A nanobody against CyaY from Paraferrimonas

The starting design is a 125-residue nanobody that sits against a helix and the neighbouring strands and loops of CyaY, an iron-sulfur cluster assembly protein. The binding labels below describe computed interfaces, and neither the structures nor the outcomes have been measured.

Target: MTDSEFHQVADDFMNRVEHAIDSNELDIDVDRSGNVMTLEFDDGGQLVLNKQEPLHELWLASKLGASHYQYRGDNKDWFDERNQITLDVVLIDMVDKLSGEALDLS

Starting nanobody: QVQLQESGGGLVQAGGSLRLSCAASGRGASRYDMGWFRQAPGKEREFVAAILKLGGSTKYVDSVKGRFTISRDNSKNTVYLEMNSLKPEDTAVYYCGAFLSLFSIGTSPSEYDYWGQGTQVTVSS

Structure prediction before any mutation:
Amino acid sequence: MTDSEFHQVADDFMNRVEHAIDSNELDIDVDRSGNVMTLEFDDGGQLVLNKQEPLHELWLASKLGASHYQYRGDNKDWFDERNQITLDVVLIDMVDKLSGEALDLS
Amino acid sequence: QVQLQESGGGLVQAGGSLRLSCAASGRGASRYDMGWFRQAPGKEREFVAAILKLGGSTKYVDSVKGRFTISRDNSKNTVYLEMNSLKPEDTAVYYCGAFLSLFSIGTSPSEYDYWGQGTQVTVSS
């Protein structure tokens, strides 16, 4: 995977998350700056998704924990090999745990 | 508010088995990770086992590994602790606790947001 390909699939995922938040009118403030996407919740809690270009990974972080994801071209998803789970599933769970909002990434 | 209700405690002979249950109810109960602690007279509340809702990862204190099994039924918001090969030193009040985490299981009581009232387990020699 080239750096250009990495940014394409990472940006596509971040665009999909932002679109889902906007289209479902969730009470979540989205900020995007460079490699970082920040979801800010009503109570001031945060969920951060960060592009790690040297590793071609997406990194997810919050007060509840952090995890790292590699892109799977065949599945067209982001996968955490350590925890055997997709970023979609984890992000939906973390948004629920941090805010009670139902994020729909389908 | 999340409410936790333990059940299944009792008196059992050494070498015997018990199954504890903890049912979670109330607003937001379904999103919580859950675990078990125990407290013997004159001792601090100690971690026994916990299970994450997402992915089902578990953690056990070393003294119960191979004897106790924690499991979760998400459709009932209930966790179970199957206790086998019970010893007199397992005698304690067992408390269910609820917490929120991504992939880490904390073993300190201060990391848990809600507690049940406890169920007594007594193992006779």

Numbering runs sequentially along each chain, without an antibody scheme. In CDR1, R31 and D33 face the target helix around D96 and K97. In CDR2, L54 lies where that helix meets the target's strand residue I85. CDR3 lays L100, S101, L102 and F103 between the helix and the target segment running from L64 to S67. Each candidate is built on the working design, the best so far, and compared with it.

The first candidate is K53->A/L100->V. K53, in CDR2, has no steady target contact, while L100 rests against the target's L64 and K97. The pair comes out behind in the prediction. V100 keeps both neighbours, A53 touches nothing steadily, and R31 trades its hydrogen bond to the backbone of target D96 for a salt bridge. These contacts hardly explain the loss, though removing a positive charge near an acidic helix may contribute.

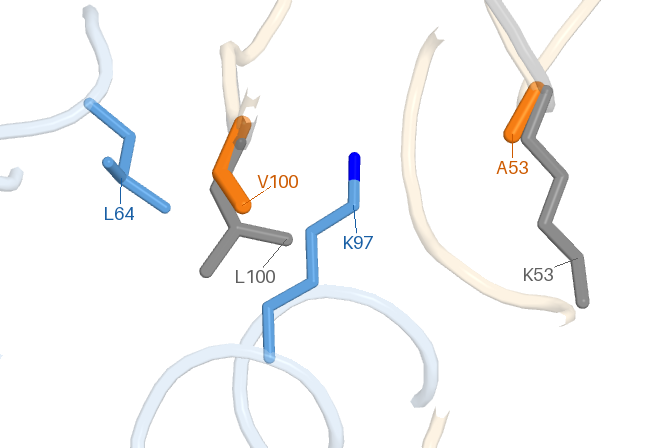
L100->V and K53->A with target L64 and K97; in the close-ups, old side chains are gray, new ones orange and target residues blue. Dashes in these pictures mark polar contacts in a single prediction; only those that persist from model to model count as bonds in the text.

R31->N/Y32->D alters CDR1, where R31 hydrogen-bonds to the backbone of target D96 and lies along D96 and K97, and Y32 has no steady partner. This is predicted to impair binding severely. The nanobody no longer has a reliable placement. Swapping a positive charge for a negative one in a loop facing target D96 is a plausible cause.

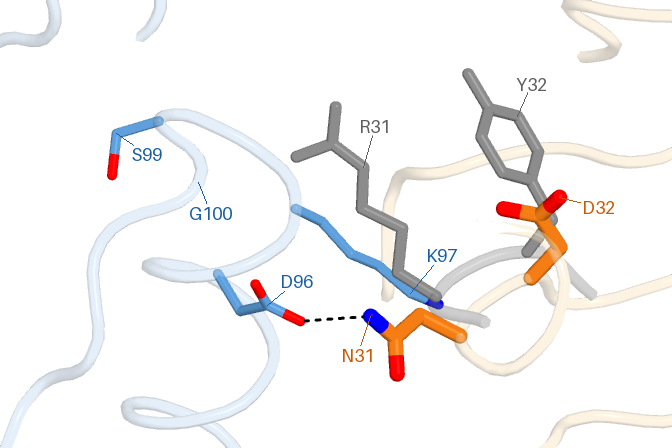
R31->N and Y32->D with target D96, K97, S99 and G100.

Next is D33->Q/L54->F. D33 forms a salt bridge with target K97, and L54 nestles against target I85, V90 and D93. By the score the candidate is far inferior, and its position on the target becomes uncertain. Glutamine cannot supply the charge, and phenylalanine may be too broad for the leucine's place.

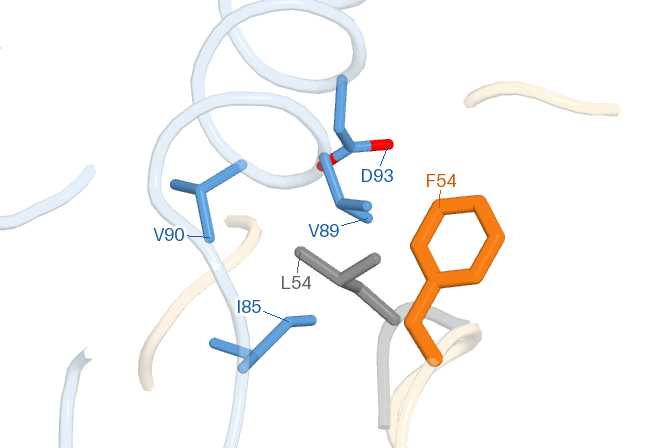
L54->F, laid onto the earlier design's pose, with target I85, V89, V90 and D93.

L54->Y/S101->T replaces the same leucine along with S101, whose backbone hydrogen-bonds to target K97. The candidate comes out far behind, with no dependable binding mode. Threonine retains the backbone group, but its branch could strain the loop, and tyrosine again puts a ring at position 54.

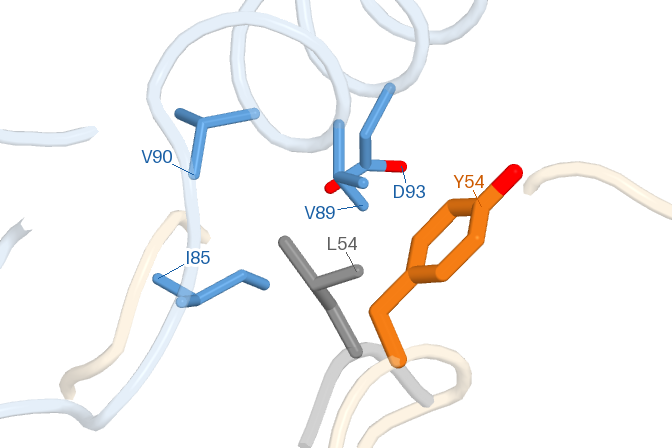
L54->Y with target I85, V89, V90 and D93.

In R31->M/L54->P, the replaced residues are the arginine on target D96 and K97 and the leucine on target I85, V90 and D93. The prediction puts this well behind the working design and settles on no clear complex. Proline has less reach than leucine and may also distort CDR2, while methionine gives up the arginine's charge.

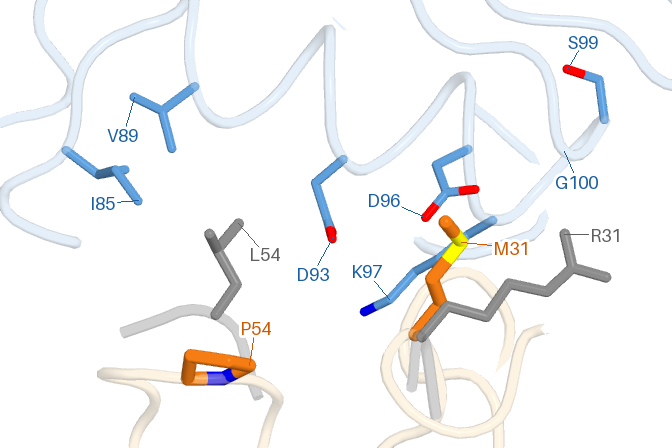
R31->M and L54->P, laid onto the earlier design's pose, with target I85, V89, D93, D96 and K97.

R31->E/D33->E/F103->L changes both CDR1 residues that meet target K97, together with F103, which covers target S67, N83, I85 and V90. Predicted binding suffers heavily, and no trustworthy pose remains. E31 would bring an acid toward target D96, E33 could overshoot its lysine partner, and leucine covers less surface than the ring. Their effects cannot be separated.

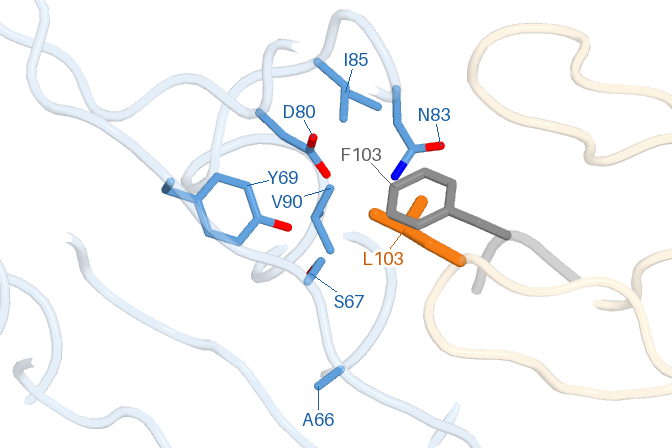
F103->L with target A66, S67, Y69, D80, N83, I85 and V90.

D33->W/L54->F returns to the partner of target K97 and the leucine beside target I85 and V90. This candidate is much inferior by the score and cannot be placed with confidence. Tryptophan removes the salt bridge and adds considerable bulk, though the phenylalanine it shares with D33->Q/L54->F could account for both results.

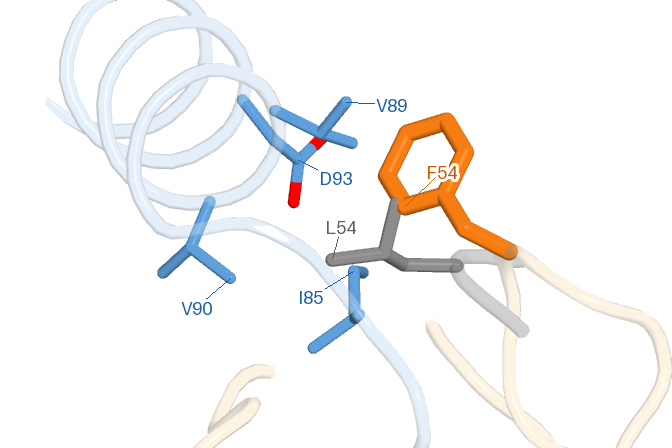
L54->F with target I85, V89, V90 and D93.

L100->V/L102->M stays within CDR3. L100 touches target L64 and K97, while L102 lies on target G65, A66 and M94 and makes a backbone-to-backbone hydrogen bond with L64. The pair is predicted to improve binding and becomes the working design. The existing contacts of both positions survive, M102 also reaches target L60 and V90, and L54 picks up target V89. Flexible methionine may fill this hydrophobic hollow well, although neither replacement is tested alone. Valine's presence here also casts suspicion on K53->A in the first candidate.

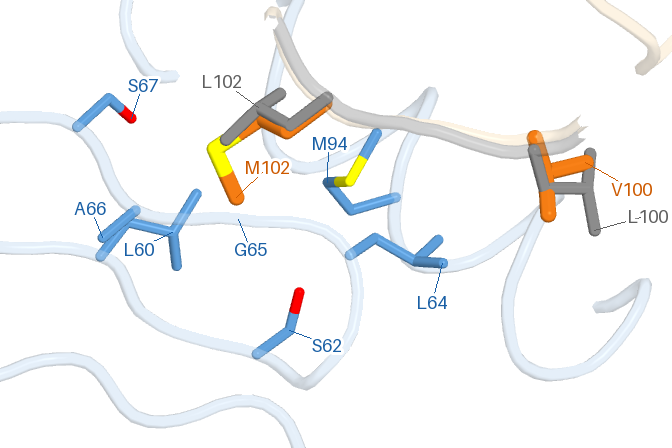
L102->M and L100->V with target L60, S62, L64, G65, A66, S67 and M94.

D33->E/L54->H/F103->E involves the salt bridge to target K97 and the two side chains that share target I85 and V90. It falls far behind in the prediction, without a convincing pose. Putting histidine and glutamate against a nonpolar patch probably costs hydration and offers little in return.

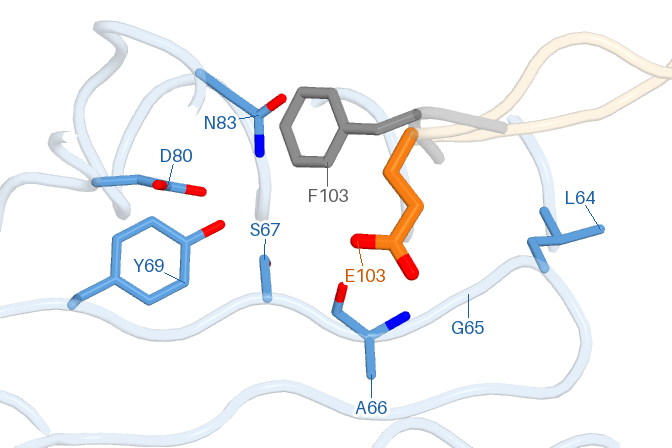
F103->E, laid onto the earlier design's pose, with target L64, G65, A66, S67, Y69, D80 and N83.

With V100->Y/F103->L, the positions in question are the valine on target L64 and K97 and the ring spanning target S67, N83, I85 and V90. The result is inferior by the score. Y100 keeps L64 but loses K97, and L103 no longer reaches S67. M102 gains target A61, but K53 loses a salt bridge to target D93 that it has in the working design. Leucine can thus hold position 103 without the complex coming apart, though apparently with poorer coverage.

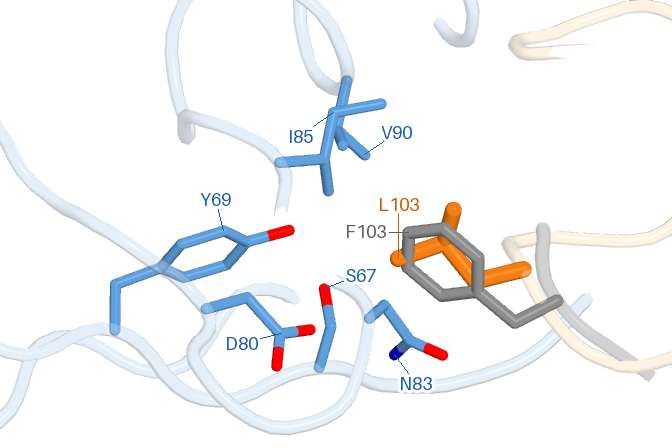
F103->L with target S67, Y69, D80, N83, I85 and V90.

K53->Y/L54->M edits CDR2. In the working design K53 pairs with target D93 and D96, and L54 touches target I85, V89, V90 and D93. The replacements are predicted to impair binding greatly. Y53 merely leans on D93, while M54 keeps the leucine's neighbours except V89. With the packing largely preserved, the missing salt bridges are the likelier cause.

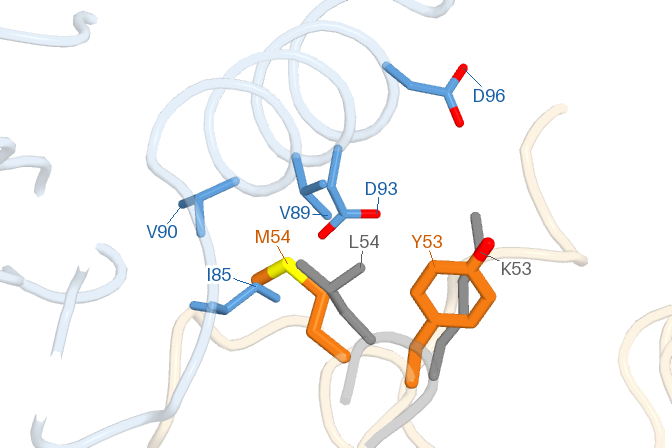
L54->M and K53->Y with target I85, V89, V90, D93 and D96.

L54->F/F103->V changes both residues that cover target I85 and V90. The candidate comes out far behind, and its docking is unresolved. Enlarging one side chain evidently does not make up for shrinking the other, perhaps because each fits its own part of the surface.

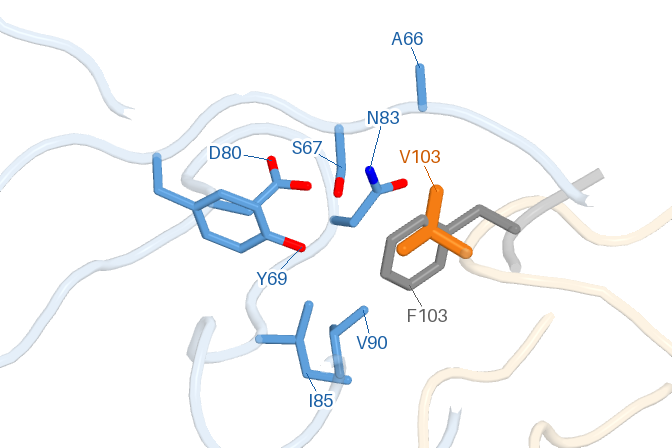
F103->V with target A66, S67, Y69, D80, N83, I85 and V90.

K53->N/M102->Q/F103->S replaces the lysine on target D93 and D96, the methionine in the hollow by target L60 and M94, and the ring over target I85 and V90. By the score it is far inferior, with no credible placement. Neutral polar side chains would supply neither the charge pairing nor the hydrophobic cover.

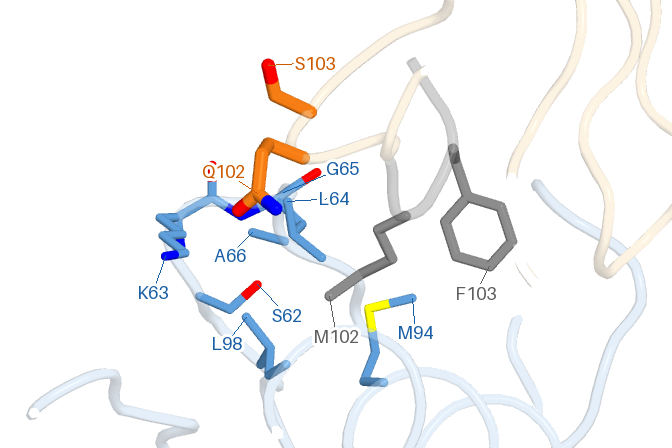
M102->Q and F103->S, laid onto the earlier design's pose, with target S62, K63, L64, G65, A66, M94 and L98.

In R31->Y/M102->L/F103->S, R31 now only rests on target K97, M102 occupies the hollow by target M94, and F103 lies over target I85 and V90. Predicted binding is sharply impaired, and the pose is lost. Leucine served at 102 in the starting design, so suspicion falls on the other replacements, especially the small serine at 103.

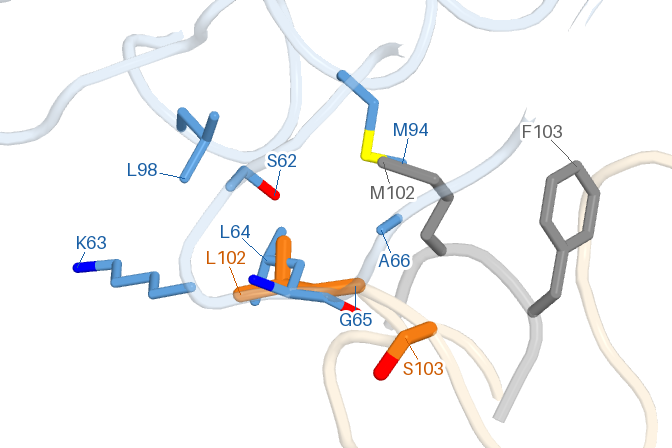
M102->L and F103->S, laid onto the earlier design's pose, with target S62, K63, L64, G65, A66, M94 and L98.

S101->P/M102->Y alters the residues whose backbones hydrogen-bond to target K97 and L64, respectively. The prediction ranks it far behind and finds no firm arrangement. Proline restricts the backbone of the loop, and tyrosine may be too large for the hollow, so either could pull these bonds out of register.

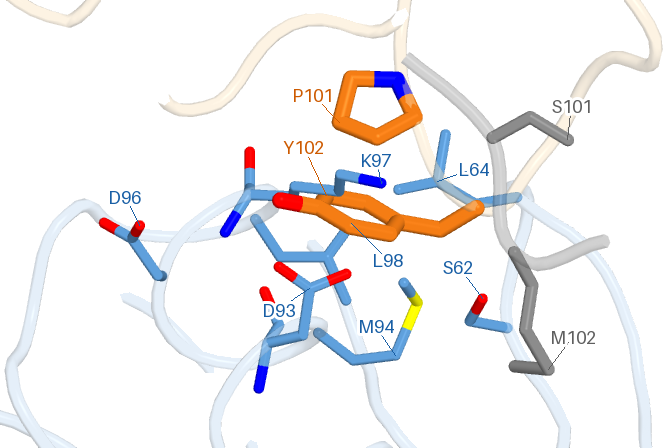
M102->Y and S101->P, laid onto the earlier design's pose, with target S62, L64, D93, M94, D96, K97 and L98.

R31->I/D33->V/S101->I replaces residues that all meet target K97, through packing, a salt bridge and a backbone hydrogen bond. This is predicted to impair binding badly, leaving the orientation undetermined. Branched hydrocarbons would probably crowd the lysine while leaving its charge without a partner.

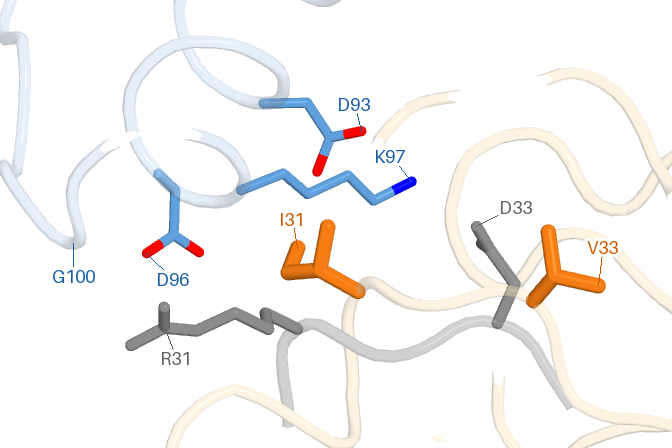
R31->I and D33->V, laid onto the earlier design's pose, with target D93, D96, K97 and G100.

G55->L/S104->Y changes one residue in CDR2 and one in CDR3, neither in steady contact with the target. The pair comes out ahead in the prediction and is carried forward as the working design. L55 reaches target I85, Y104 has no steady partner, and K53 loses its bridge to target D93. Extending the hydrophobic cover could help, but the tyrosine may also contribute by shaping its loop.

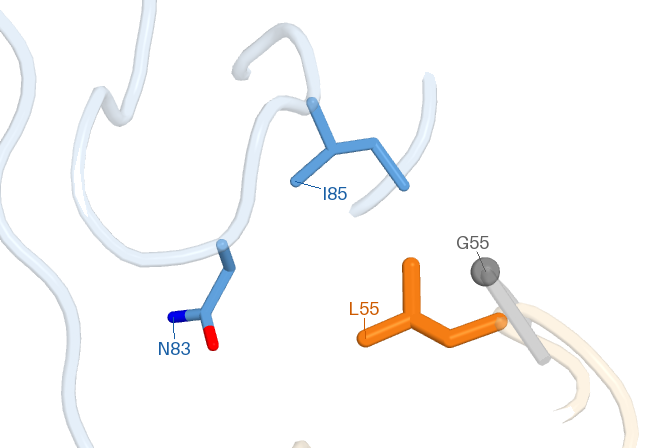
G55->L with target N83 and I85.

R31->N/Y32->G/M102->L follows. In this working design R31 again hydrogen-bonds to the backbone of target D96 and lies along D96 and K97, Y32 has no steady contact, and M102 touches target L60, G65, A66, V90 and M94. The candidate is superior by the score, and all three replacements are kept. N31 has no steady partner, and G32 only grazes target K97. L102 retains the backbone bond to target L64, giving up V90 but adding A61 and S62. D33 now packs against target K97, and V100 leaves target L64 for M94 and L98, while L54 loses target V89 and L55 loses I85.

The interface seems to have reseated, perhaps helped by a more flexible CDR1. The arginine is evidently dispensable in this setting, which suggests that the aspartate was the trouble in R31->N/Y32->D, although the backgrounds differ.

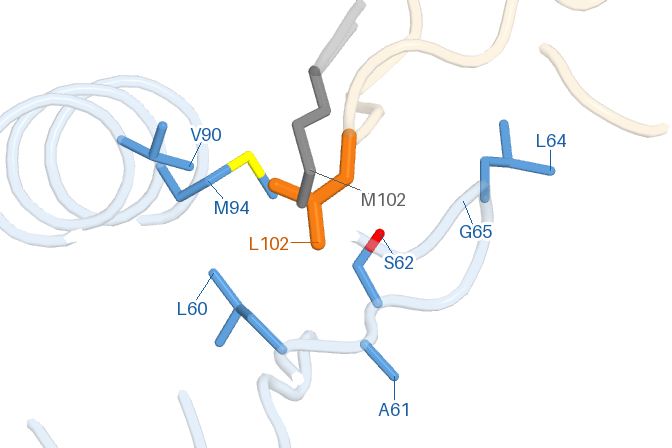
M102->L with target L60, A61, S62, L64, G65, V90 and M94.

This last design is the best of the run, far ahead of the start in the prediction and with a confidently modelled interface. Its net replacements are R31->N/Y32->G/G55->L/L100->V/S104->Y.

Final nanobody: QVQLQESGGGLVQAGGSLRLSCAASGRGASNGDMGWFRQAPGKEREFVAAILKLLGSTKYVDSVKGRFTISRDNSKNTVYLEMNSLKPEDTAVYYCGAFVSLFYIGTSPSEYDYWGQGTQVTVSS

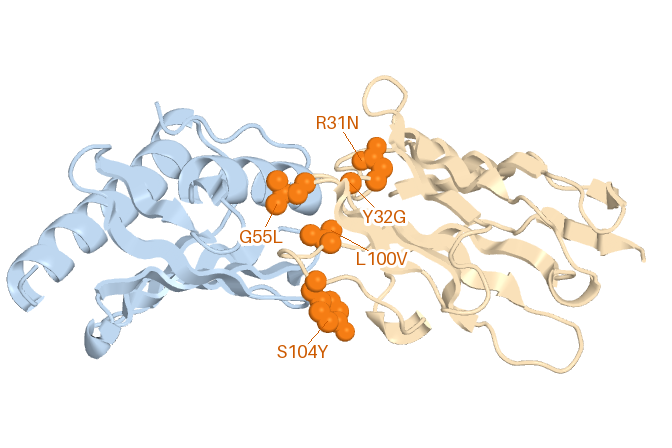
The whole final complex, with the target pale blue, the nanobody pale orange and side chains that differ from the start as orange spheres.

For this target, the predictions favor a hydrophobic CDR3 supported by well-placed charges. The nanobody needs a flexible or branched nonpolar side chain, methionine or leucine, at 102 for the hollow by target L60, A66 and M94. Phenylalanine at 103 and leucine at 54 suit the patch around target I85 and V90, and a compact valine at 100 fits against the helix. Serine at 101 goes with a loop whose backbone bonds to target K97 and L64. D33 should pair with target K97, and K53 with target D96. At the edge of the final interface, the nanobody's F99, Y104 and E111 gather around target L64, and its D113 pairs with target K63.

The predictions disfavor losing the charges at 33 and 53, rings or proline at 54, branching or proline at 101, polar or aromatic residues at 102, and small or polar ones at 103. Added acids in CDR1 also fare poorly. Since every replacement came in combination, these preferences are inferred from recurring patterns. Positions 31, 32, 55 and 104, around the rim, appear to offer the most room for change.